The target is a bacterial DUF2442 domain-containing protein.

Target sequence: MILHVTDAKHLQDYQIWLKFNDDAEGVVDLSKELWGGMFEPLKDLSLFSQVKLDTELDTIVWPNGADLAPEFLHELLQQSQGTQHV

Starting nanobody, numbered sequentially along the chain: EVQLVESGGGLVQPGGSLTLSCAASGFTVSDEANAWYRQAPGKKRELVAGIDLGGITHYMDSVKGRFTISRDNAKNSVYLQMNSLRAEDTAVYYCATYKFLITGTRGRKLYRLWGQGTLVTVSS

The predicted pose of the binder on its target:
């Protein structure tokens, strides 16, 4: 199955609630991922909070053009739920 | 075959130094962003240091001034120089590589590749 982000909501700080087409859902904290290139400006919460689900890209995007692949976000979700990365 | 292999871990006393190496095969390290992570027993894996495509480095606060990430393109390798080591630095250290896709003005972080890890123990 090709992973898609199907829903997303910015909560607070660098936390985003995500839902995927495999029924996985939960909150990821992106605070440790906002470094390098187009991701450095996202440390500014006024820009970070403008995250949106893009239904053509099937993932979350920011106004400056940065986005994160669904597979990358799914890995972060799995790590935050303590279910793998042993 | 695409592979990251860490080495250089070991037992060291507080205040000591170690250099970790991460040899890449199947791809060129300078075409990617590279990072070192660590995982202490019972803790989540955390970012220690990163180096982006432009060579700009990033460090977690507790290692700034003590650790240095670098890469050597001739050896296709990434390094972590660790100085002034403390007991709290004890962990398995993992090399990671980030793949990006740049399209026009967009930048996507695609995925991370991980090495197998190398153990660093700081103990008196």
């Amino acid at each position: 199955m090709i992973l898609h982000v199907t829903d997303a909501k910015h909560l607070q700080d660098y936390q985003i609630w995500l839902k995927f087409n495999d029924d996985a859902e939960g909150v990821v904290d992106l605070s440790k991922e906002l470094w390098g290139g187009m991701f450095e400006p996202l440390k500014d919460l006024s820009l970070f909070s403008q995250v949106k689900l893009d239904t053509e890209l099937d993932t979350i995007v920011w106004p400056n053009g940065a986005d994160l692949a669904p597979e990358f976000l799914h890995e972060l979700l799995q790590q935050s739920q303590g279910t793998q990365h042993v | 075959e695409v592979q990251l292999v860490e080495s250089g871990g070991g037992l060291v006393q507080p205040g000591g130094s170690l250099t970790l190496s991460c040899a890449a095969s199947g791809f060129t390290v300078s075409d990617e962003a590279n990072a070192w992570y660590r995982q202490a027993p019972g803790k989540k894996r955390e970012l220690v240091a990163g180096i982006d495509l432009g060579g700009i480095t990033h460090y977690m606060d507790s290692v700034k001034g003590r650790f240095t990430i670098s890469r050597d393109n001739a050896k296709n390798s990434v390094y972590l120089q660790m100085n002034s080591l403390r007991a709290e630095d004890t962990a398995v250290y993992y090399c990671a590589t980030y793949k990006f896709l740049i399209t026009g003005t967009r930048g996507r972080k695609l995925y991370r590749l991980w090495g197998q890890g190398t153990l660093v123990t700081v103990s008196s």

All structures and outcomes described here come from computed predictions, and none was measured.

## Trial 1: Y111->L and R112->A

With Y111->L and R112->A in CDR3, the binder scored below the starting design. Its R112 had formed salt bridges with target E33 and E75 and leaned on F72, which binder Y111 only grazed. The variant could not be placed reliably. Losing the arginine's charge is a plausible cause, though the edits were not separated.

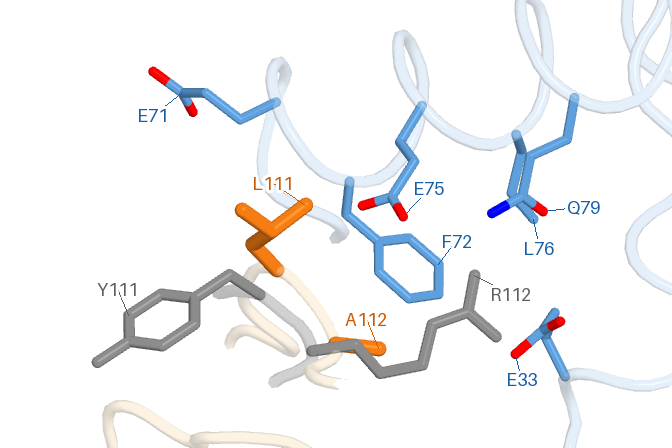
R112->A and Y111->L near target E33, F72 and E75, with old side chains gray, new ones orange and target residues blue. Throughout, dashed lines are the polar contacts of just the one model drawn; the text follows the consensus of the predictions, so the two can differ.

## Trial 2: G107->V

Predicted binding was stronger after G107->V in CDR3, and this became the working design. Valine kept the glycine's main-chain hydrogen bonds to target strand residues G65 and D67 and added a contact with M38, probably burying some hydrophobic surface. Elsewhere, binder D52 gained a hydrogen bond to the target's G37 backbone, and binder R106 reached target L57.

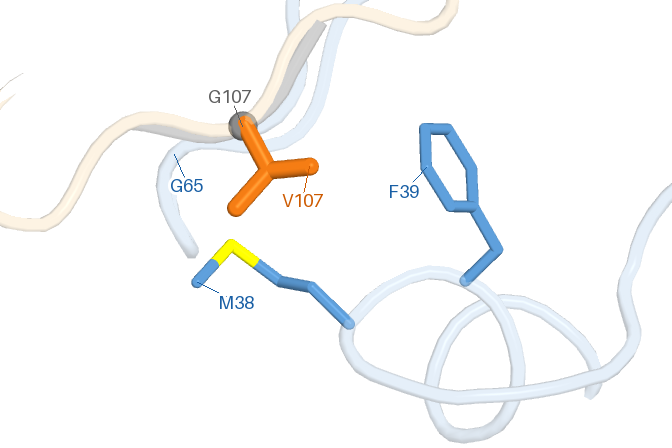
G107->V with target M38, F39 and G65.

## Trial 3: Y98->W

The CDR3 edit Y98->W scored below the working design. Tyrosine had lain against both W35 and F72 of the target, whereas tryptophan met only W35. The larger ring apparently could not engage both aromatic neighbours at once.

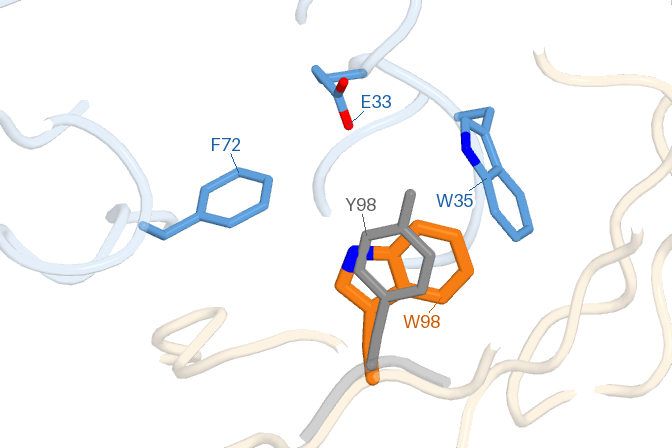
Y98->W with target E33, W35 and F72.

## Trial 4: F100->V and V107->W

Combining F100->V and V107->W in CDR3 made predicted binding weaker. Tryptophan kept the main-chain bonds and the contact with target M38 while extending to G37, and binder R106 gained a salt bridge to target D67. Valine at 100, however, lost the phenylalanine's contact with target F39. Giving up that aromatic pairing may have outweighed the gains.

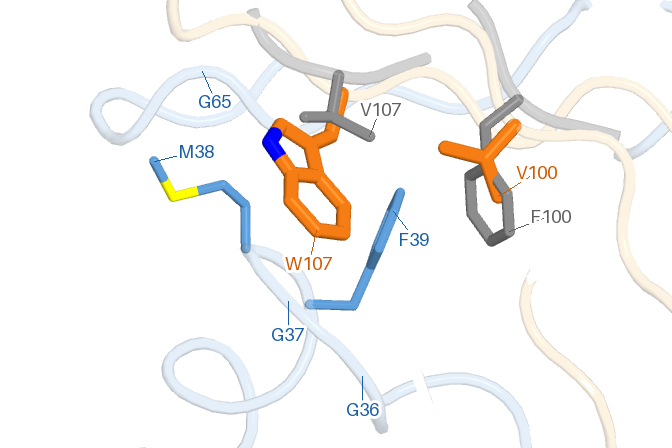
V107->W and F100->V with target G37, M38 and F39.

## Trial 5: A35->I

A35->I, in CDR1, scored far below the working design. The binder's alanine had sat directly against target W35, and with isoleucine there was no dependable model of the complex. The likely reading is that the space beside the indole admits a methyl group but not a larger, branched side chain.

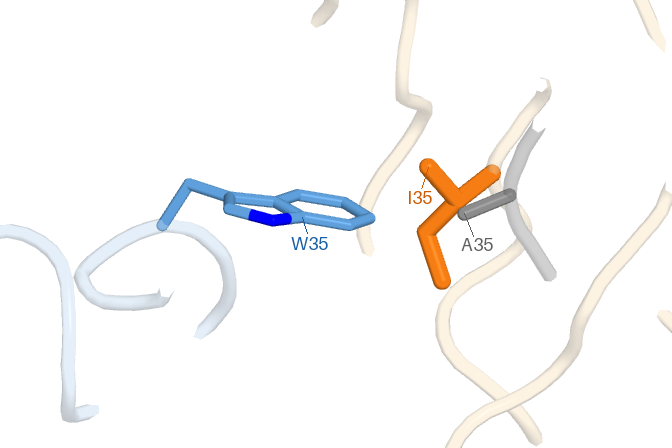
Binder edit A35->I beside target W35.

## Trial 6: I51->F and Y98->D

Together, I51->F in CDR2 and Y98->D in CDR3 scored above the working design, and both were carried forward. Position 51 only brushed target W35 before and after. Aspartate at 98 gave up the tyrosine's packing against target W35 and F72, remaining just within reach of W35. The contacts do not explain the gain, and neither edit can be credited alone.

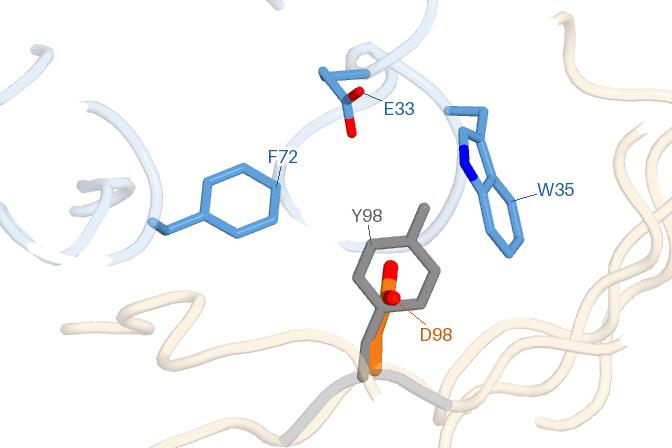
Y98->D with target E33, W35 and F72.

## Trial 7: D52->L

Predicted binding became much weaker with D52->L in CDR2. Aspartate had rested on target G36 and hydrogen-bonded to the G37 backbone. Leucine touched target W35 and G36, but its side chain cannot hydrogen-bond, and binder H58 also lost contact with G36. Extra hydrophobic contact seems a poor substitute for a polar hold on this loop.

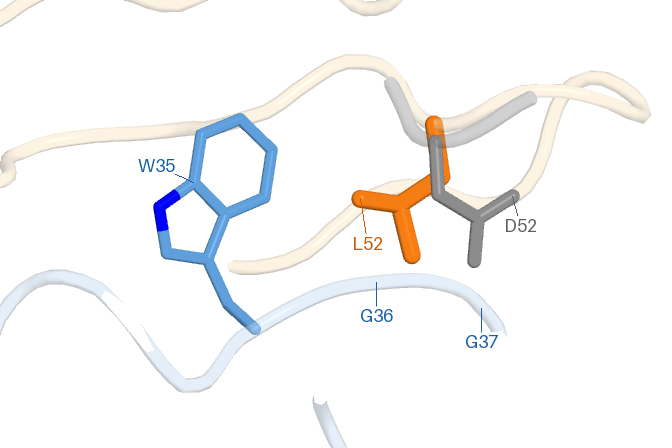
D52->L with target W35, G36 and G37.

## Trial 8: D98->G and T105->R

The CDR3 pair D98->G and T105->R scored far below the working design. Both original residues were peripheral, D98 near target W35 and T105 near target M38, N64 and G65. The variant's placement was uncertain, so contacts offer no explanation. Glycine might have loosened the loop, but the arginine could equally be responsible.

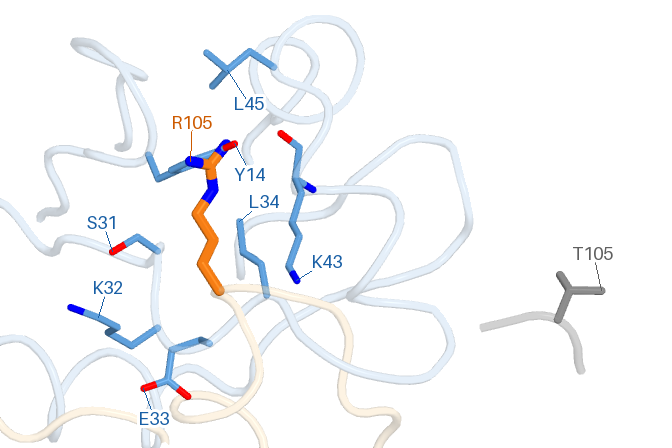
T105->R, with the variant laid onto the earlier design's pose, shown with target K32, E33 and K43.

## Trial 9: D52->N

D52->N in CDR2 gave much weaker predicted binding. Asparagine stayed against target G36 but lost the hydrogen bond to G37. Binder H58 again left G36, and binder D98 came close to the like-charged target E33. Since a similarly sized amide also fared badly, as leucine had, the carboxylate itself appears to matter, probably as an acceptor for the target backbone.

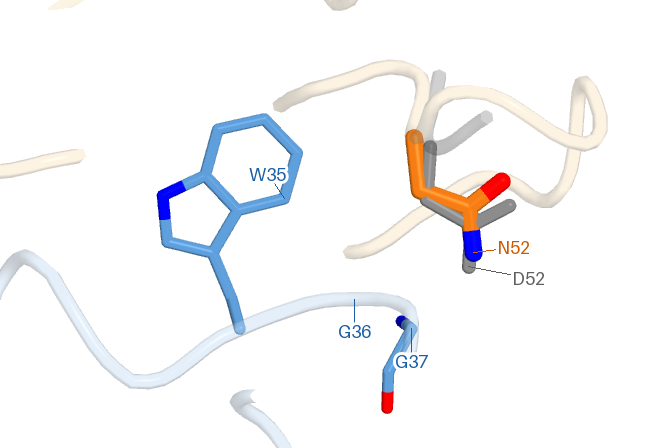
D52->N with target W35, G36 and G37.

## Trial 10: D52->L and R108->Y

A variant carrying D52->L in CDR2 and R108->Y in CDR3 scored far below the working design. Binder R108 had made a salt bridge with target D67, contacted A69 and hydrogen-bonded to the L57 backbone. No reliable arrangement emerged for the variant. Because D52->L was already very costly alone, this trial says little about the tyrosine.

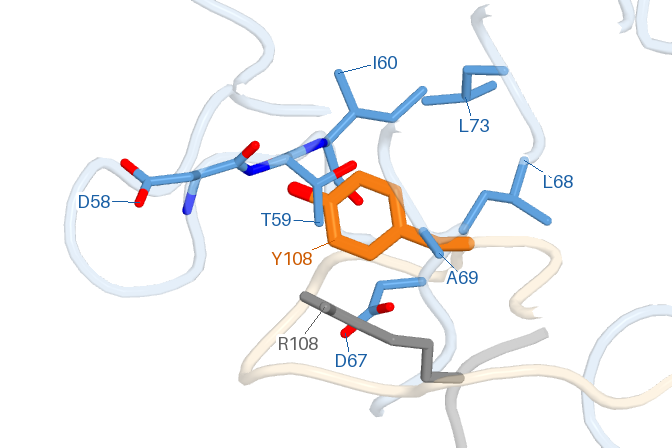
R108->Y, with the variant laid onto the earlier design's pose, shown with target T59, D67 and A69.

## Trial 11: H58->M and R108->K

Predicted binding was weaker with H58->M in CDR2 and R108->K in CDR3. Methionine retained the histidine's contact with target W35 but not G36. Lysine preserved the salt bridge to target D67 and the contact with A69, yet lost the bond to the L57 backbone, perhaps because it offers fewer hydrogen-bonding directions than arginine. Binder K109 also lost its bond to the target's E33 backbone. New contacts from binder R45 to target K32 and binder R106 to target D67 did not compensate.

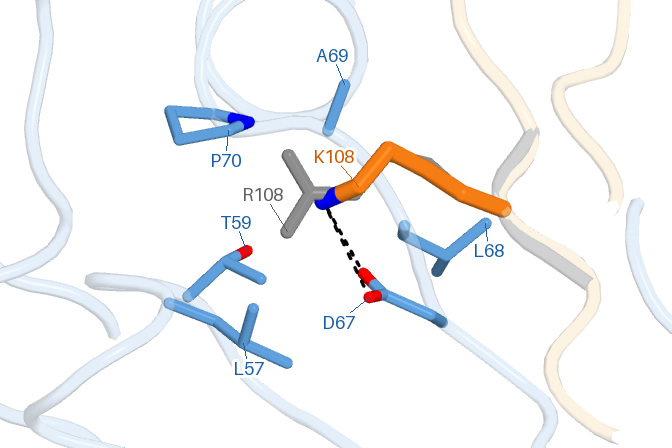
R108->K with target L57, D67 and A69.

## Trial 12: H58->V

H58->V in CDR2 scored about level with the working design and was not kept. Like methionine, valine touched target W35 and let go of G36. That G36 contact therefore looks dispensable, which points toward the lysine as the cost in the previous trial without proving it.

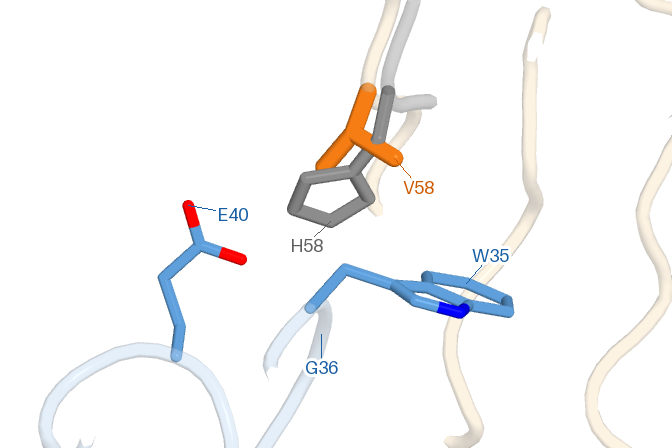
H58->V with target W35, G36 and E40.

## Trial 13: N34->P and F51->W

Introducing N34->P in CDR1 with F51->W in CDR2 left predicted binding much weaker. Neither position had made more than glancing contact with target W35, and proline lost even that. Farther away, binder D52 lost its hydrogen bond to target G37, and binder K109 its salt bridge to target E33. Proline's constrained backbone or tryptophan's bulk may have shifted the binding loops.

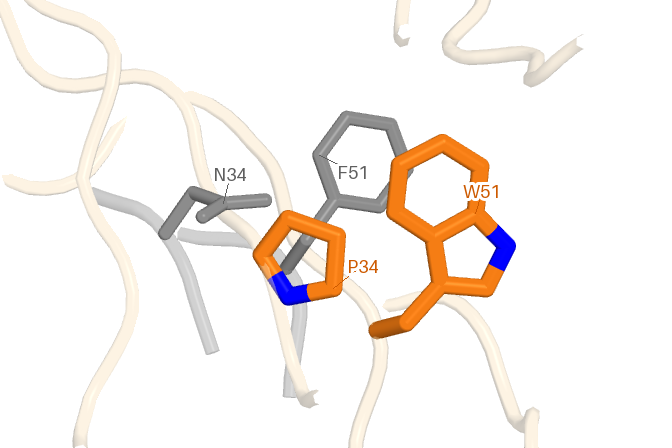
F51->W and N34->P, with no target residue close enough to be drawn.

## Trial 14: T105->Y

Predicted binding was essentially unchanged by T105->Y in CDR3, so threonine stayed. Both side chains merely skirted target M38, N64 and G65. The added ring evidently found little to engage at this edge of the interface.

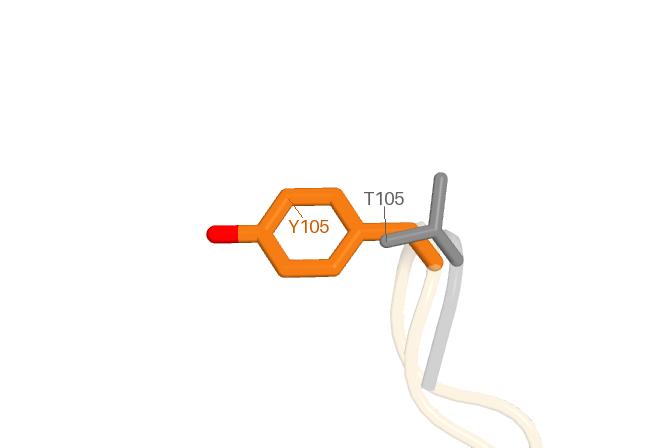
T105->Y, with no target residue near enough to show.

## Trial 15: G50->W

With G50->W in CDR2, the binder scored far below the working design. Where glycine had hardly reached target W35, tryptophan pressed against it and hydrogen-bonded to target E40. Binder Y37, D98 and K109 also gained contacts with W35. However, binder D52 lost its bond to target G37, and binder H58 came away from W35 and G36. The bulky ring probably changed how the target loop was seated.

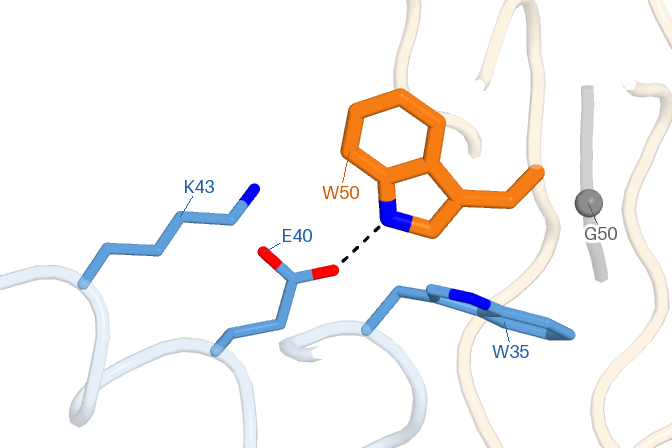
G50->W with target W35, E40 and K43.

## Trial 16: R108->N

The CDR3 edit R108->N made predicted binding much weaker. Asparagine hydrogen-bonded to target D67 and the A69 backbone, but the salt bridge to D67 and the bond to L57 were gone, as was binder K109's bond to the target's E33 backbone. The lysine-containing variant had kept the salt bridge and suffered less, suggesting that positive charge matters here.

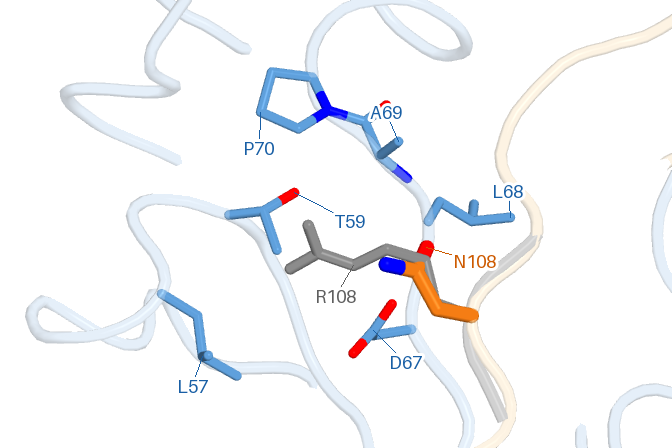
R108->N with target L57, D67 and A69.

## Trial 17: N34->D

N34->D in CDR1 scored about the same as the working design and was not carried forward. Either residue lay at the fringe of target W35. The position thus tolerated a charged side chain of similar shape, presumably because it does little at the interface.

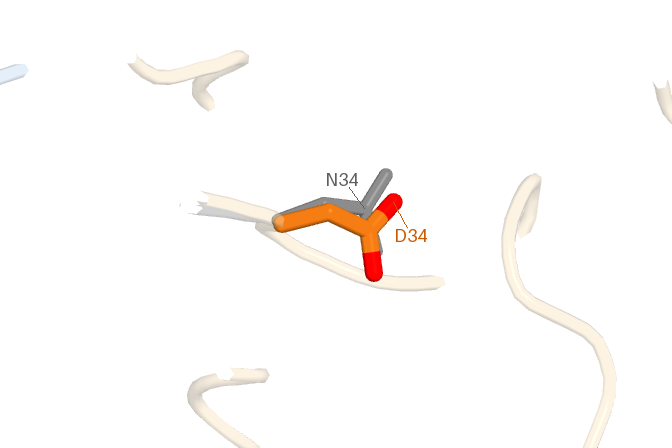
N34->D, with no target residue within drawing range.

## Trial 18: F100->W and R108->W

Much weaker predicted binding followed F100->W and R108->W in CDR3. These edits replaced the phenylalanine that met target F39 and the arginine paired with target D67, and the complex could no longer be modelled with confidence. Loss of charge at 108 would fit the asparagine result, although crowding at 100 may have contributed.

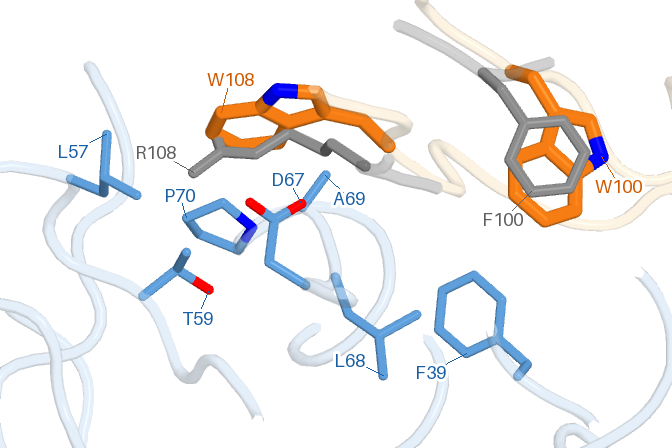
R108->W and F100->W with target F39, D67 and A69.

## Trial 19: V107->Y

V107->Y in CDR3 scored above the working design and was kept. Tyrosine preserved the main-chain bonds to target G65 and D67 and spread across G37, M38 and F39, where valine had reached only M38. Binder H58 also gained a hydrogen bond to target E40. These gains apparently outweighed losing the bonds from binder R108 and K109 to the backbones of target L57 and E33, so neither bond looks essential.

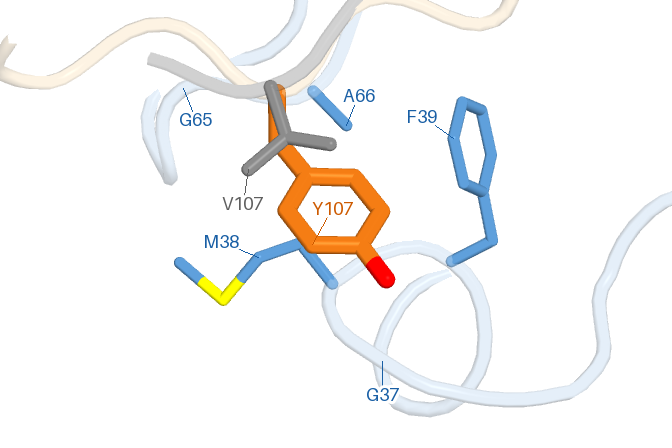
V107->Y with target G37, M38, F39 and G65.

## The resulting design

The best design came from trial 19. It carried I51->F, Y98->D and G107->Y relative to the starting design, scored far above it, and had a confidently predicted interface.

Final sequence: EVQLVESGGGLVQPGGSLTLSCAASGFTVSDEANAWYRQAPGKKRELVAGFDLGGITHYMDSVKGRFTISRDNAKNSVYLQMNSLRAEDTAVYYCATDKFLITGTRYRKLYRLWGQGTLVTVSS

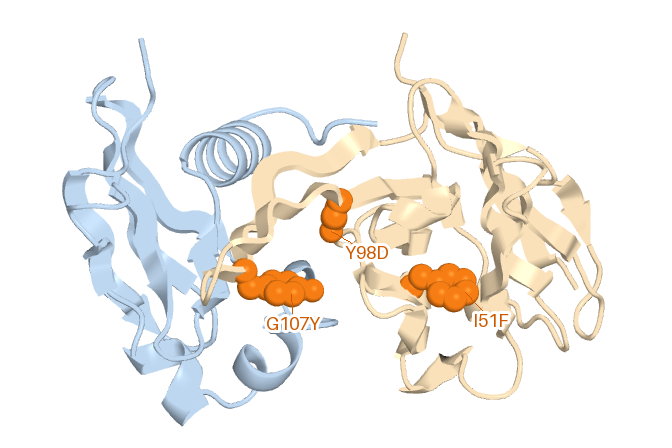
The whole final complex, with the target pale blue, the binder pale orange and side chains that differ from the start as orange spheres.

The predictions favor a CDR3 whose backbone pairs with target G65, D67 and A69 through binder positions 107 and 109. At 107 they prefer a side chain covering the target's G37 to F39 patch, with tyrosine ahead of valine and valine ahead of glycine. At 108 they favor a positive charge facing target D67, with arginine the best supported. The best design also retained F100 against target F39, and K109 and R112 against target E33 and F72, though none was tested alone.

Around the target's W35 loop, the predictions favor small binder residues at 35 and 50 and an aspartate at 52 to hold the target's G37 backbone. Binder Y37, L47 and H58 complete the surroundings of W35, and valine was tolerated at 58. Binder F51 and D98 are supported only as a pair, and D98 ended up near the like charge of target E33.

The changes to avoid are added bulk at binder 35 or 50, a neutral residue at 52 or 108, and proline at 34 combined with tryptophan at 51. In these models, new contacts with target W35 were a poor trade when the binder's hydrogen bond from D52 was lost with them.